# Tuning a minibinder against ornithine cyclodeaminase

The target sequence, from a bacterial ornithine cyclodeaminase: MSSGPEFLTATTSKTPLFDGNDLQPGTHVTGVGAFTPEMQEIDVNTIKRARVIVDSREACMAEAGDIIKTNAHIEAELGDIVNGKYPGRNNNEEITFFKSVGLAAQDAAAAAAVLARAEVQRLGTMVEMD

The starting binder, 91 residues long: SPYAGMSDEEIKEIIELGMASVDRQIAFFEKNIERKIDRRVFRRLIRRSREFRSALRAVYKDMSLKNFMRVIRAFSNLVAALDEMMEDLLS

Predicted complex (target, then binder):
Amino acid sequence: MSSGPEFLTATTSKTPLFDGNDLQPGTHVTGVGAFTPEMQEIDVNTIKRARVIVDSREACMAEAGDIIKTNAHIEAELGDIVNGKYPGRNNNEEITFFKSVGLAAQDAAAAAAVLARAEVQRLGTMVEMD
Amino acid sequence: SPYAGMSDEEIKEIIELGMASVDRQIAFFEKNIERKIDRRVFRRLIRRSREFRSALRAVYKDMSLKNFMRVIRAFSNLVAALDEMMEDLLS
């Protein structure tokens, strides 16, 4: 069960979605969008405030615009948490950011492709109604 | 969007990669995550993953607006389940 604010990002945006300075203490951010170097959902302010956890250092450093464009310091990988090598939050006020590329890159790409086609079909339907 | 203007064939190729990715993700969750989080959270994670995979298959067979929206909703639900997983792991 969640004990604090949650924020989910899953877009193909090329610019940040919000100002990290507006995040409340204890917020967890999960980002599965921005799976190419050119995309970015997360700003530098979020990265400065958050403990940054990734699914794969290698994949995120190569492909994740949220990590690359902010020059983020990666605190841990998901595997480190699973193996007990990295503790969870030290207190309830910490802001955490989980960036996923390895788990979700092809999932997010498939969803983005479908969304693009859905938008085209909606526009085509509107034209026919005229 | 970098996906605007794609042919049906190109979309189907991306969907095939997405389904294969979901299969690898489920295997990873079962091997590495199941014993580390609340059992109900784990079951939801697997269910949402399978629902997304099923929605992708539906689009593969029938590229309709209804099926596209099904994929969008299933993906949103999967992201929420990933967030629940991370909250458990970090708590």

The site centers on an alanine-rich target helix, running from about Ala104 to Arg122. Beside it lie strands bearing Glu6, Leu8, His28 and Thr30, and a hydrophobic patch around Leu78 and Val82. The binder engages this surface mainly through its first and third helices.

All structures and binding effects here are computed, not measured. Each trial adds mutations to the template, meaning the best design so far, and is compared with it.

## Trial 1: F28L and L89P

Predicted affinity falls sharply with F28L and L89P. In the template, Phe28 rests against the target's Leu78 and Leu103, and Leu89 against its Ile81. The variant has no reliable pose. Leucine offers less surface than phenylalanine and proline disrupts helices, so either could be responsible.

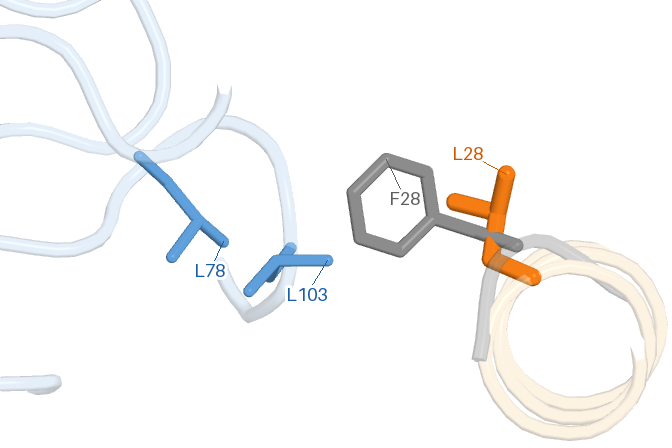
F28L, overlaid on the template's pose near Leu78 and Leu103, with the old side chain gray, the new one orange and target residues blue. Dashes in these pictures mark polar contacts in a single prediction; the text goes by what most predictions agree on, which may be fewer bonds.

## Trial 2: L17Q and L89H

L17Q with L89H is predicted to be very damaging. The binder's Leu17 only grazes the target's Gln106, while Leu89 covers its Ile81. The model cannot place this variant confidently, but both mutations make hydrophobic positions polar, which might weaken the interface or the binder's own core.

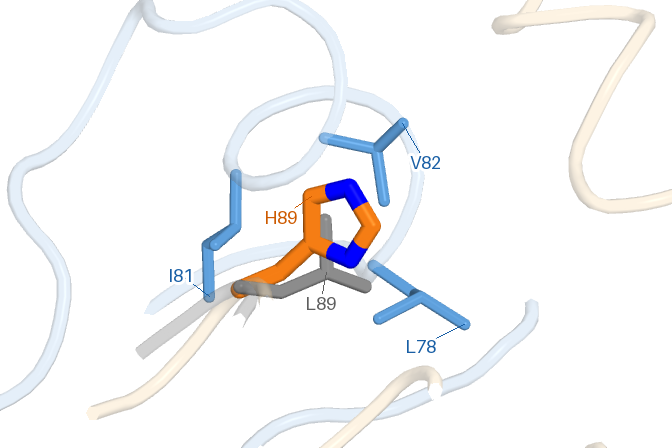
L89H beside the target's Leu78, Ile81 and Val82.

## Trial 3: R24A and L78K

R24A and L78K are predicted to be tolerated, and the template stays. Alanine gives up Arg24's hydrogen bond to the target's Gln106. The binder's Leu78 hardly reaches the target's Asp107, but lysine forms a salt bridge with it, while the binder's Ser21 loses its bond there. Gains and losses may cancel.

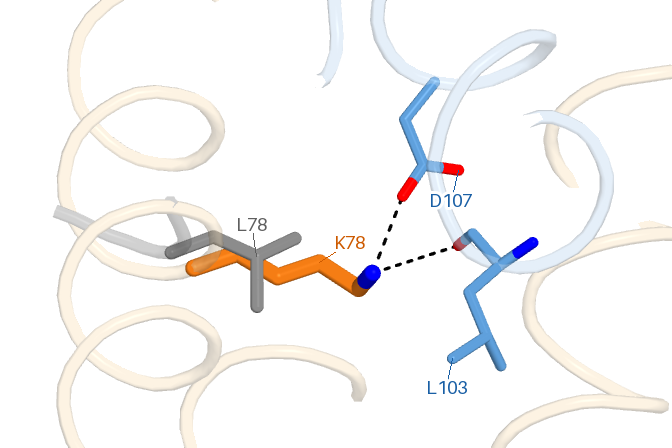
L78K with the target's Leu103 and Asp107.

## Trial 4: K36Y and D88E

With K36Y and D88E, computed binding goes down steeply. The binder's Lys36 lies against the target's Val82 and hydrogen-bonds to its backbone, whereas Asp88 makes only glancing contact. A rigid ring may be a poor substitute for flexible lysine, though without a dependable pose this is a guess.

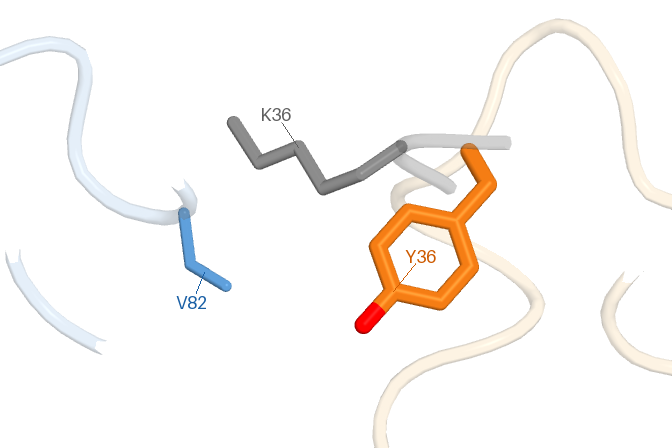
K36Y, overlaid on the template's pose at the target's Val82.

## Trial 5: V59A and F75N

The V59A and F75N variant comes out behind in the prediction. The binder's Phe75 nestles among the target's Ala10, Asp107, Ala108 and Ala111. The smaller, polar asparagine reaches only Ala110, and the binder shifts. Losing the ring is the likelier cause, since Val59 has just a faint contact with the target's Val114 to lose.

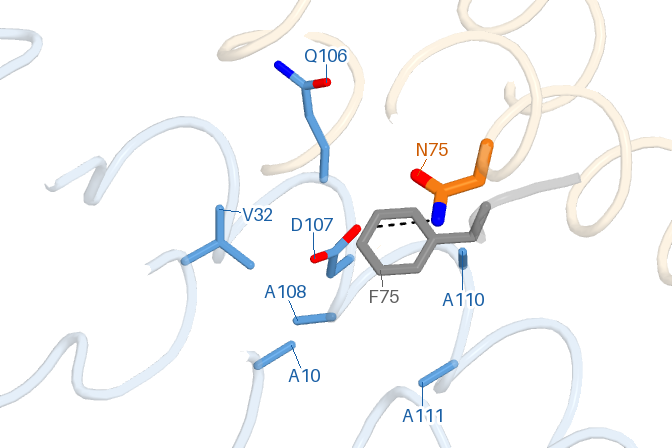
F75N among the target's Ala10, Asp107, Ala108, Ala110 and Ala111.

## Trial 6: L56S and L65I

Predicted affinity holds steady with L56S and L65I, and neither is kept. Serine drops the binder's marginal contact between Leu56 and the target's Ala110. Isoleucine at 65 still meets the target's Arg122, but loses Leu65's packing on Ala118 and backbone bond to Gln121. This edge of the site seems forgiving.

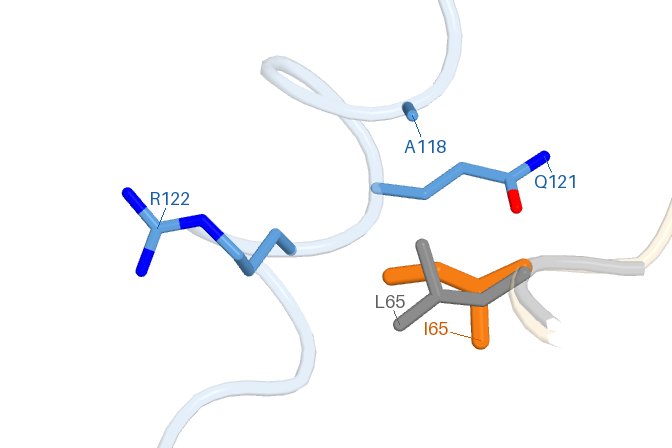
L65I near the target's Ala118, Gln121 and Arg122.

## Trial 7: Y3F and Q25D

Y3F and Q25D leave computed binding about level, so the template is unchanged. Phenylalanine keeps Tyr3's contacts with the target's Phe35, Ala109, Ala112 and Ala113, suggesting the hydroxyl is dispensable. Aspartate at 25 still touches the target's Leu103, but replaces glutamine's hydrogen bond to Asp107 with a nearby like charge.

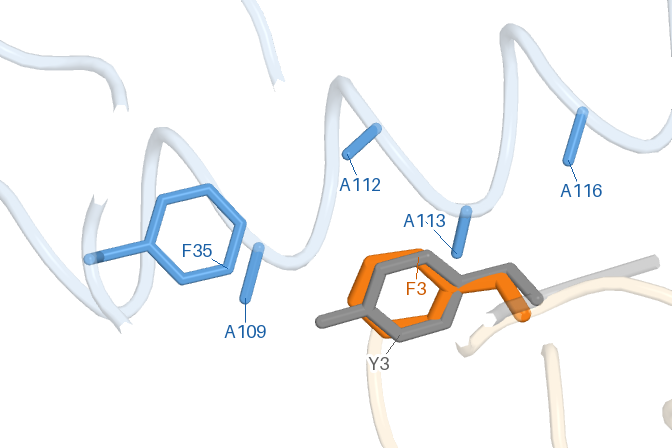
Y3F against the target's Phe35, Ala109, Ala112 and Ala113.

## Trial 8: S21H and L90W

Predicted affinity decreases with S21H and L90W. Histidine trades Ser21's hydrogen bond to the target's Asp107 for bonds to the backbone of Gly102 and Leu103. Tryptophan keeps Leu90's packing on the target's Ile53 and Thr96 and extends to His28 and Gly88. Meanwhile the binder's Arg24, Phe28 and Val79 lose contacts, so the added bulk may unsettle the fit.

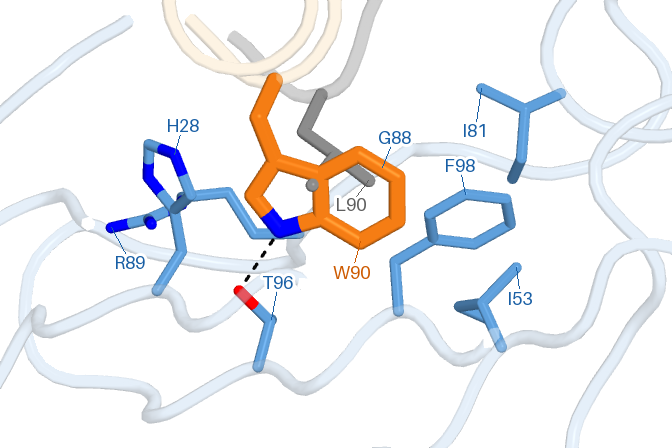
L90W with the target's His28, Ile53, Gly88 and Thr96.

## Trial 9: D83S and E87M

D83S with E87M is predicted to be strongly advantageous, and this variant becomes the template. The binder's Asp83 and Glu87 both sit close to the target's Glu6, a cluster of negative charges. Serine keeps the hydrogen bond to the target's Thr30 and adds one to Glu6, while methionine lies along Ser3, Gly4, Glu6 and His28. Relief of repulsion is a plausible explanation, though each mutation's share is unknown.

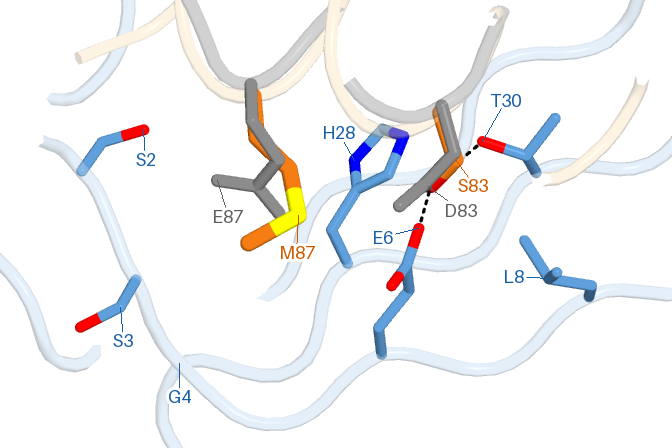
D83S and E87M around the target's Glu6, His28 and Thr30.

## Trial 10: I14E and L82Y

Computed binding goes down with I14E and L82Y. The binder's Ile14 covers the target's Ala109, Ala110 and Ala113, while glutamate retains only Ala113. Those methyl groups offer a charge nothing to pair with. Tyrosine at 82 gains packing on the target's Ala104, where leucine was scarcely engaged, but the pair still costs more than it adds.

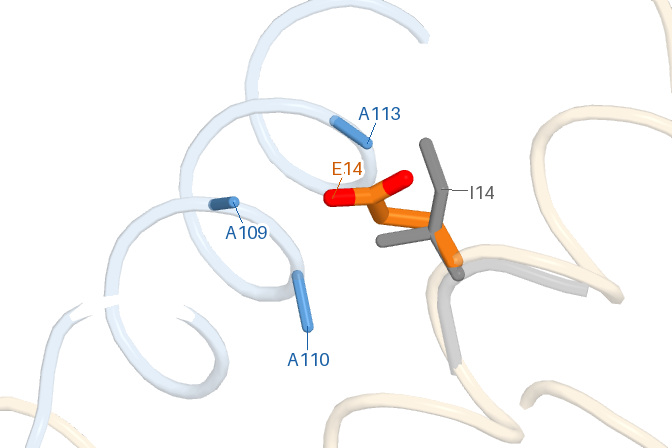
I14E over the target's Ala109, Ala110 and Ala113.

## Trial 11: Q25E and F68M

Q25E and F68M come out ahead in the prediction, and both join the template. Methionine meets the same target residues as Phe68: Val114, Arg117, Ala118 and Gln121. Glutamate stays on the target's Leu103 but swaps Gln25's hydrogen bond to Asp107 for a like-charge approach. These contacts do not explain the gain. Flexible methionine may let the binder settle, as its Ile15 now reaches Val114 and its Ser21 bonds to Leu103's backbone.

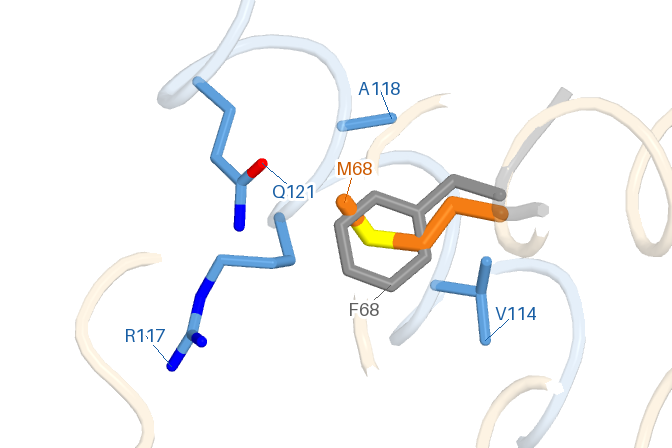
F68M beside the target's Val114, Arg117, Ala118 and Gln121.

## Trial 12: D8E and V71I

D8E and V71I are predicted to be damaging. Glutamate preserves Asp8's salt bridge to the target's Arg117, and isoleucine adds the target's Ala111 to Val71's contact with Val114. However, the binder's Met6 loses its backbone bond to Arg117 and its Phe28 leaves Leu103. Even slightly longer side chains may nudge a close fit apart.

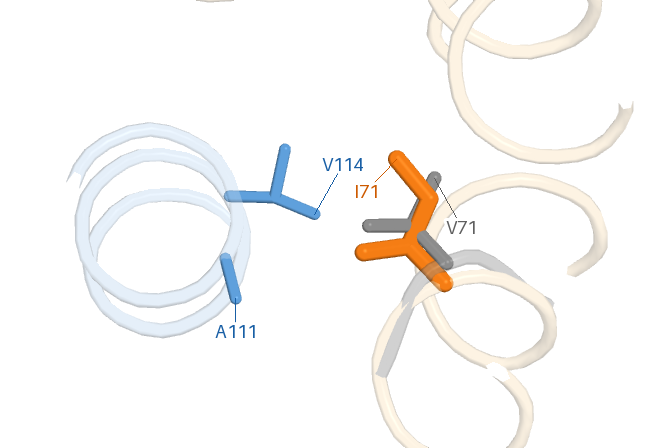
V71I against the target's Ala111 and Val114.

## Trial 13: S1T and S21R

Predicted affinity drops a long way with S1T and S21R. The binder's first residue brushes the target's Ala116 either way, which points toward position 21. Like histidine earlier, arginine bonds to the target's backbone at Gly102 and Leu103 but loses serine's bond to Asp107. Despite its positive charge it forms no salt bridge there, and it may simply be too large.

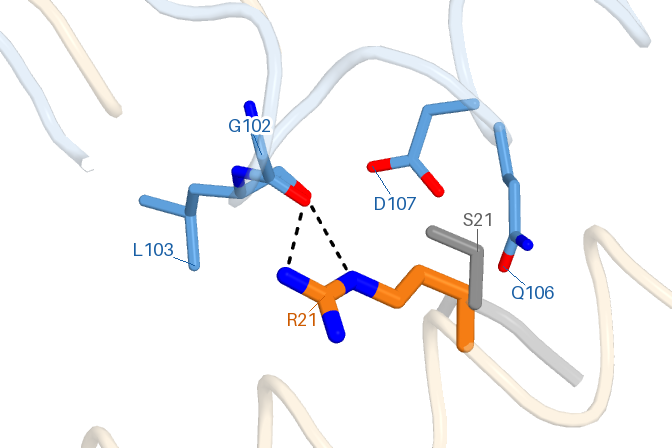
S21R near the target's Gly102, Leu103, Gln106 and Asp107.

## Trial 14: A4P and F52Y

In the prediction, A4P with F52Y comes out behind. Tyrosine keeps Phe52's packing on the target's Asp107 and adds hydrogen bonds to the backbone of Asp107 and Ala111. Proline loses Ala4's light touch on the target's Ala116, and the binder's neighboring Tyr3 slips off Ala109. A stiffened loop or the cost of burying a hydroxyl could outweigh the new bonds.

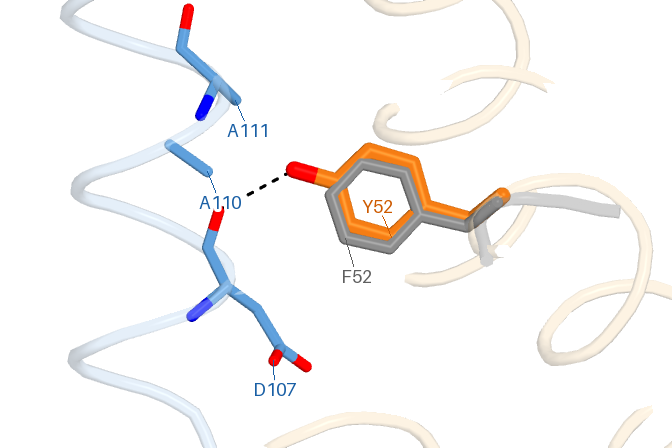
F52Y with the target's Asp107, Ala110 and Ala111.

## Trial 15: E25Y and V59W

E25Y and V59W lower predicted affinity. Tyrosine stays on the target's Leu103 and removes the like charge near Asp107, while tryptophan reaches its Ala111 and Ala112, beyond valine's range. Yet the binder's Ser21 loses its hydrogen bonds and its Ile15 leaves Val114, hinting that the larger rings crowd the interface.

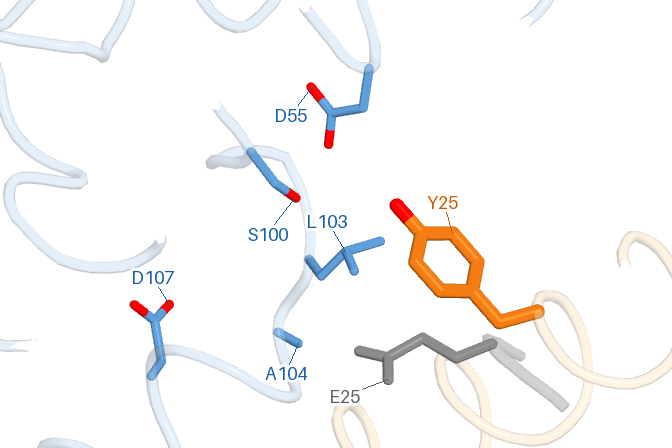
E25Y near the target's Leu103, Ala104 and Asp107.

## Trial 16: F28E and K36W

Computed binding falls heavily with F28E and K36W. Glutamate abandons Phe28's contacts with the target's Leu78 and Leu103, a greasy surface ill suited to a charge. Tryptophan still touches the target's Val82 but lacks lysine's bond to its backbone. Either loss could matter.

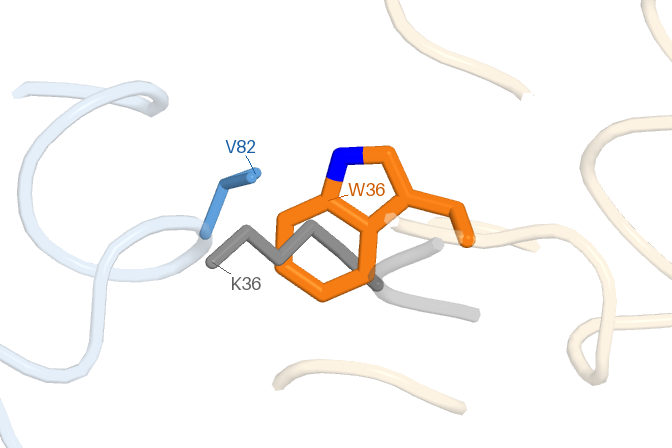
K36W at the target's Val82, with the template overlaid on the new pose.

## Trial 17: Y3M and M63Y

Predicted affinity decreases with Y3M and M63Y. Methionine at 3 keeps the target's Phe35, Ala112 and Ala113 but loses Ala109, while position 63 rests on the target's Arg117 before and after. Since phenylalanine preserved Tyr3's contacts, an aromatic ring may fill this spot better.

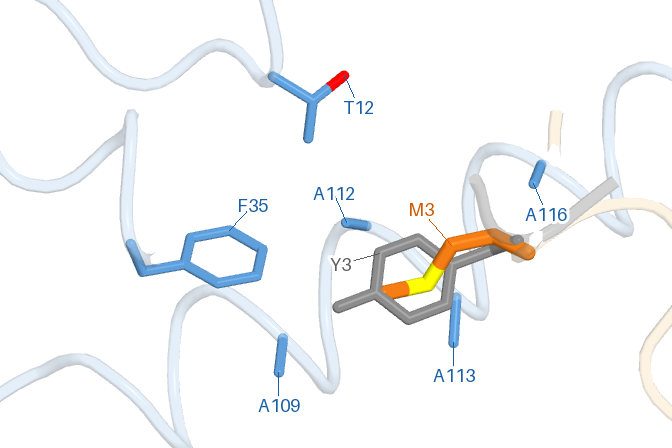
Y3M with the target's Phe35, Ala109, Ala112 and Ala113.

## What this target wants

The best design carries Q25E, F68M, D83S and E87M, and its predicted binding is far stronger than the starting binder's, with a confidently modelled interface.

Its sequence: SPYAGMSDEEIKEIIELGMASVDREIAFFEKNIERKIDRRVFRRLIRRSREFRSALRAVYKDMSLKNMMRVIRAFSNLVAALSEMMMDLLS

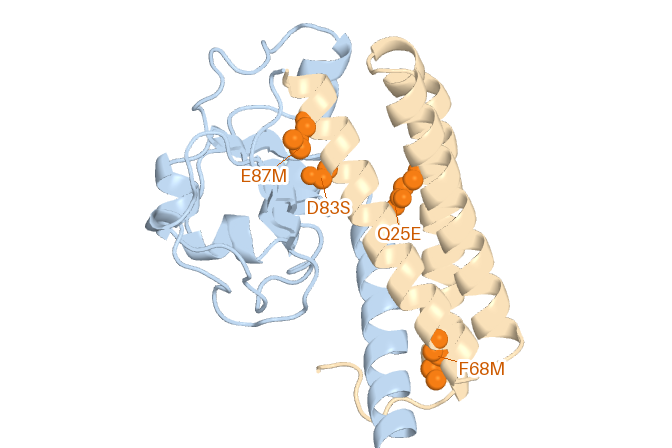
The final complex, with the target pale blue, the binder pale orange and the mutated side chains as orange spheres.

Because mutations came in pairs, preferences at single positions are inferences. Along the target's alanine-rich helix, the predictions favor hydrophobic cover from the binder: aromatic rings at 3 and 75, isoleucine at 14 and methionine at 68, the last tested alongside glutamate at 25. At the target's Leu78, Ile81 and Leu103, they favor keeping the binder's Phe28 and Leu89, with Lys36 reaching the backbone of the target's Val82.

The clearest predicted gain comes from uncharged binder residues facing the target's Glu6: a small hydrogen-bonding serine at 83 and methionine at 87. Near the target's Asp107, the predictions favor a small serine at binder position 21, yet accept an acid at 25, so like charges need judging case by case.

They disfavor acids facing Glu6, polar groups on the hydrophobic patches, and extra bulk at binder positions 21 and 36. Larger side chains often add contacts of their own while others vanish, so the predictions favor preserving the fit of the whole interface.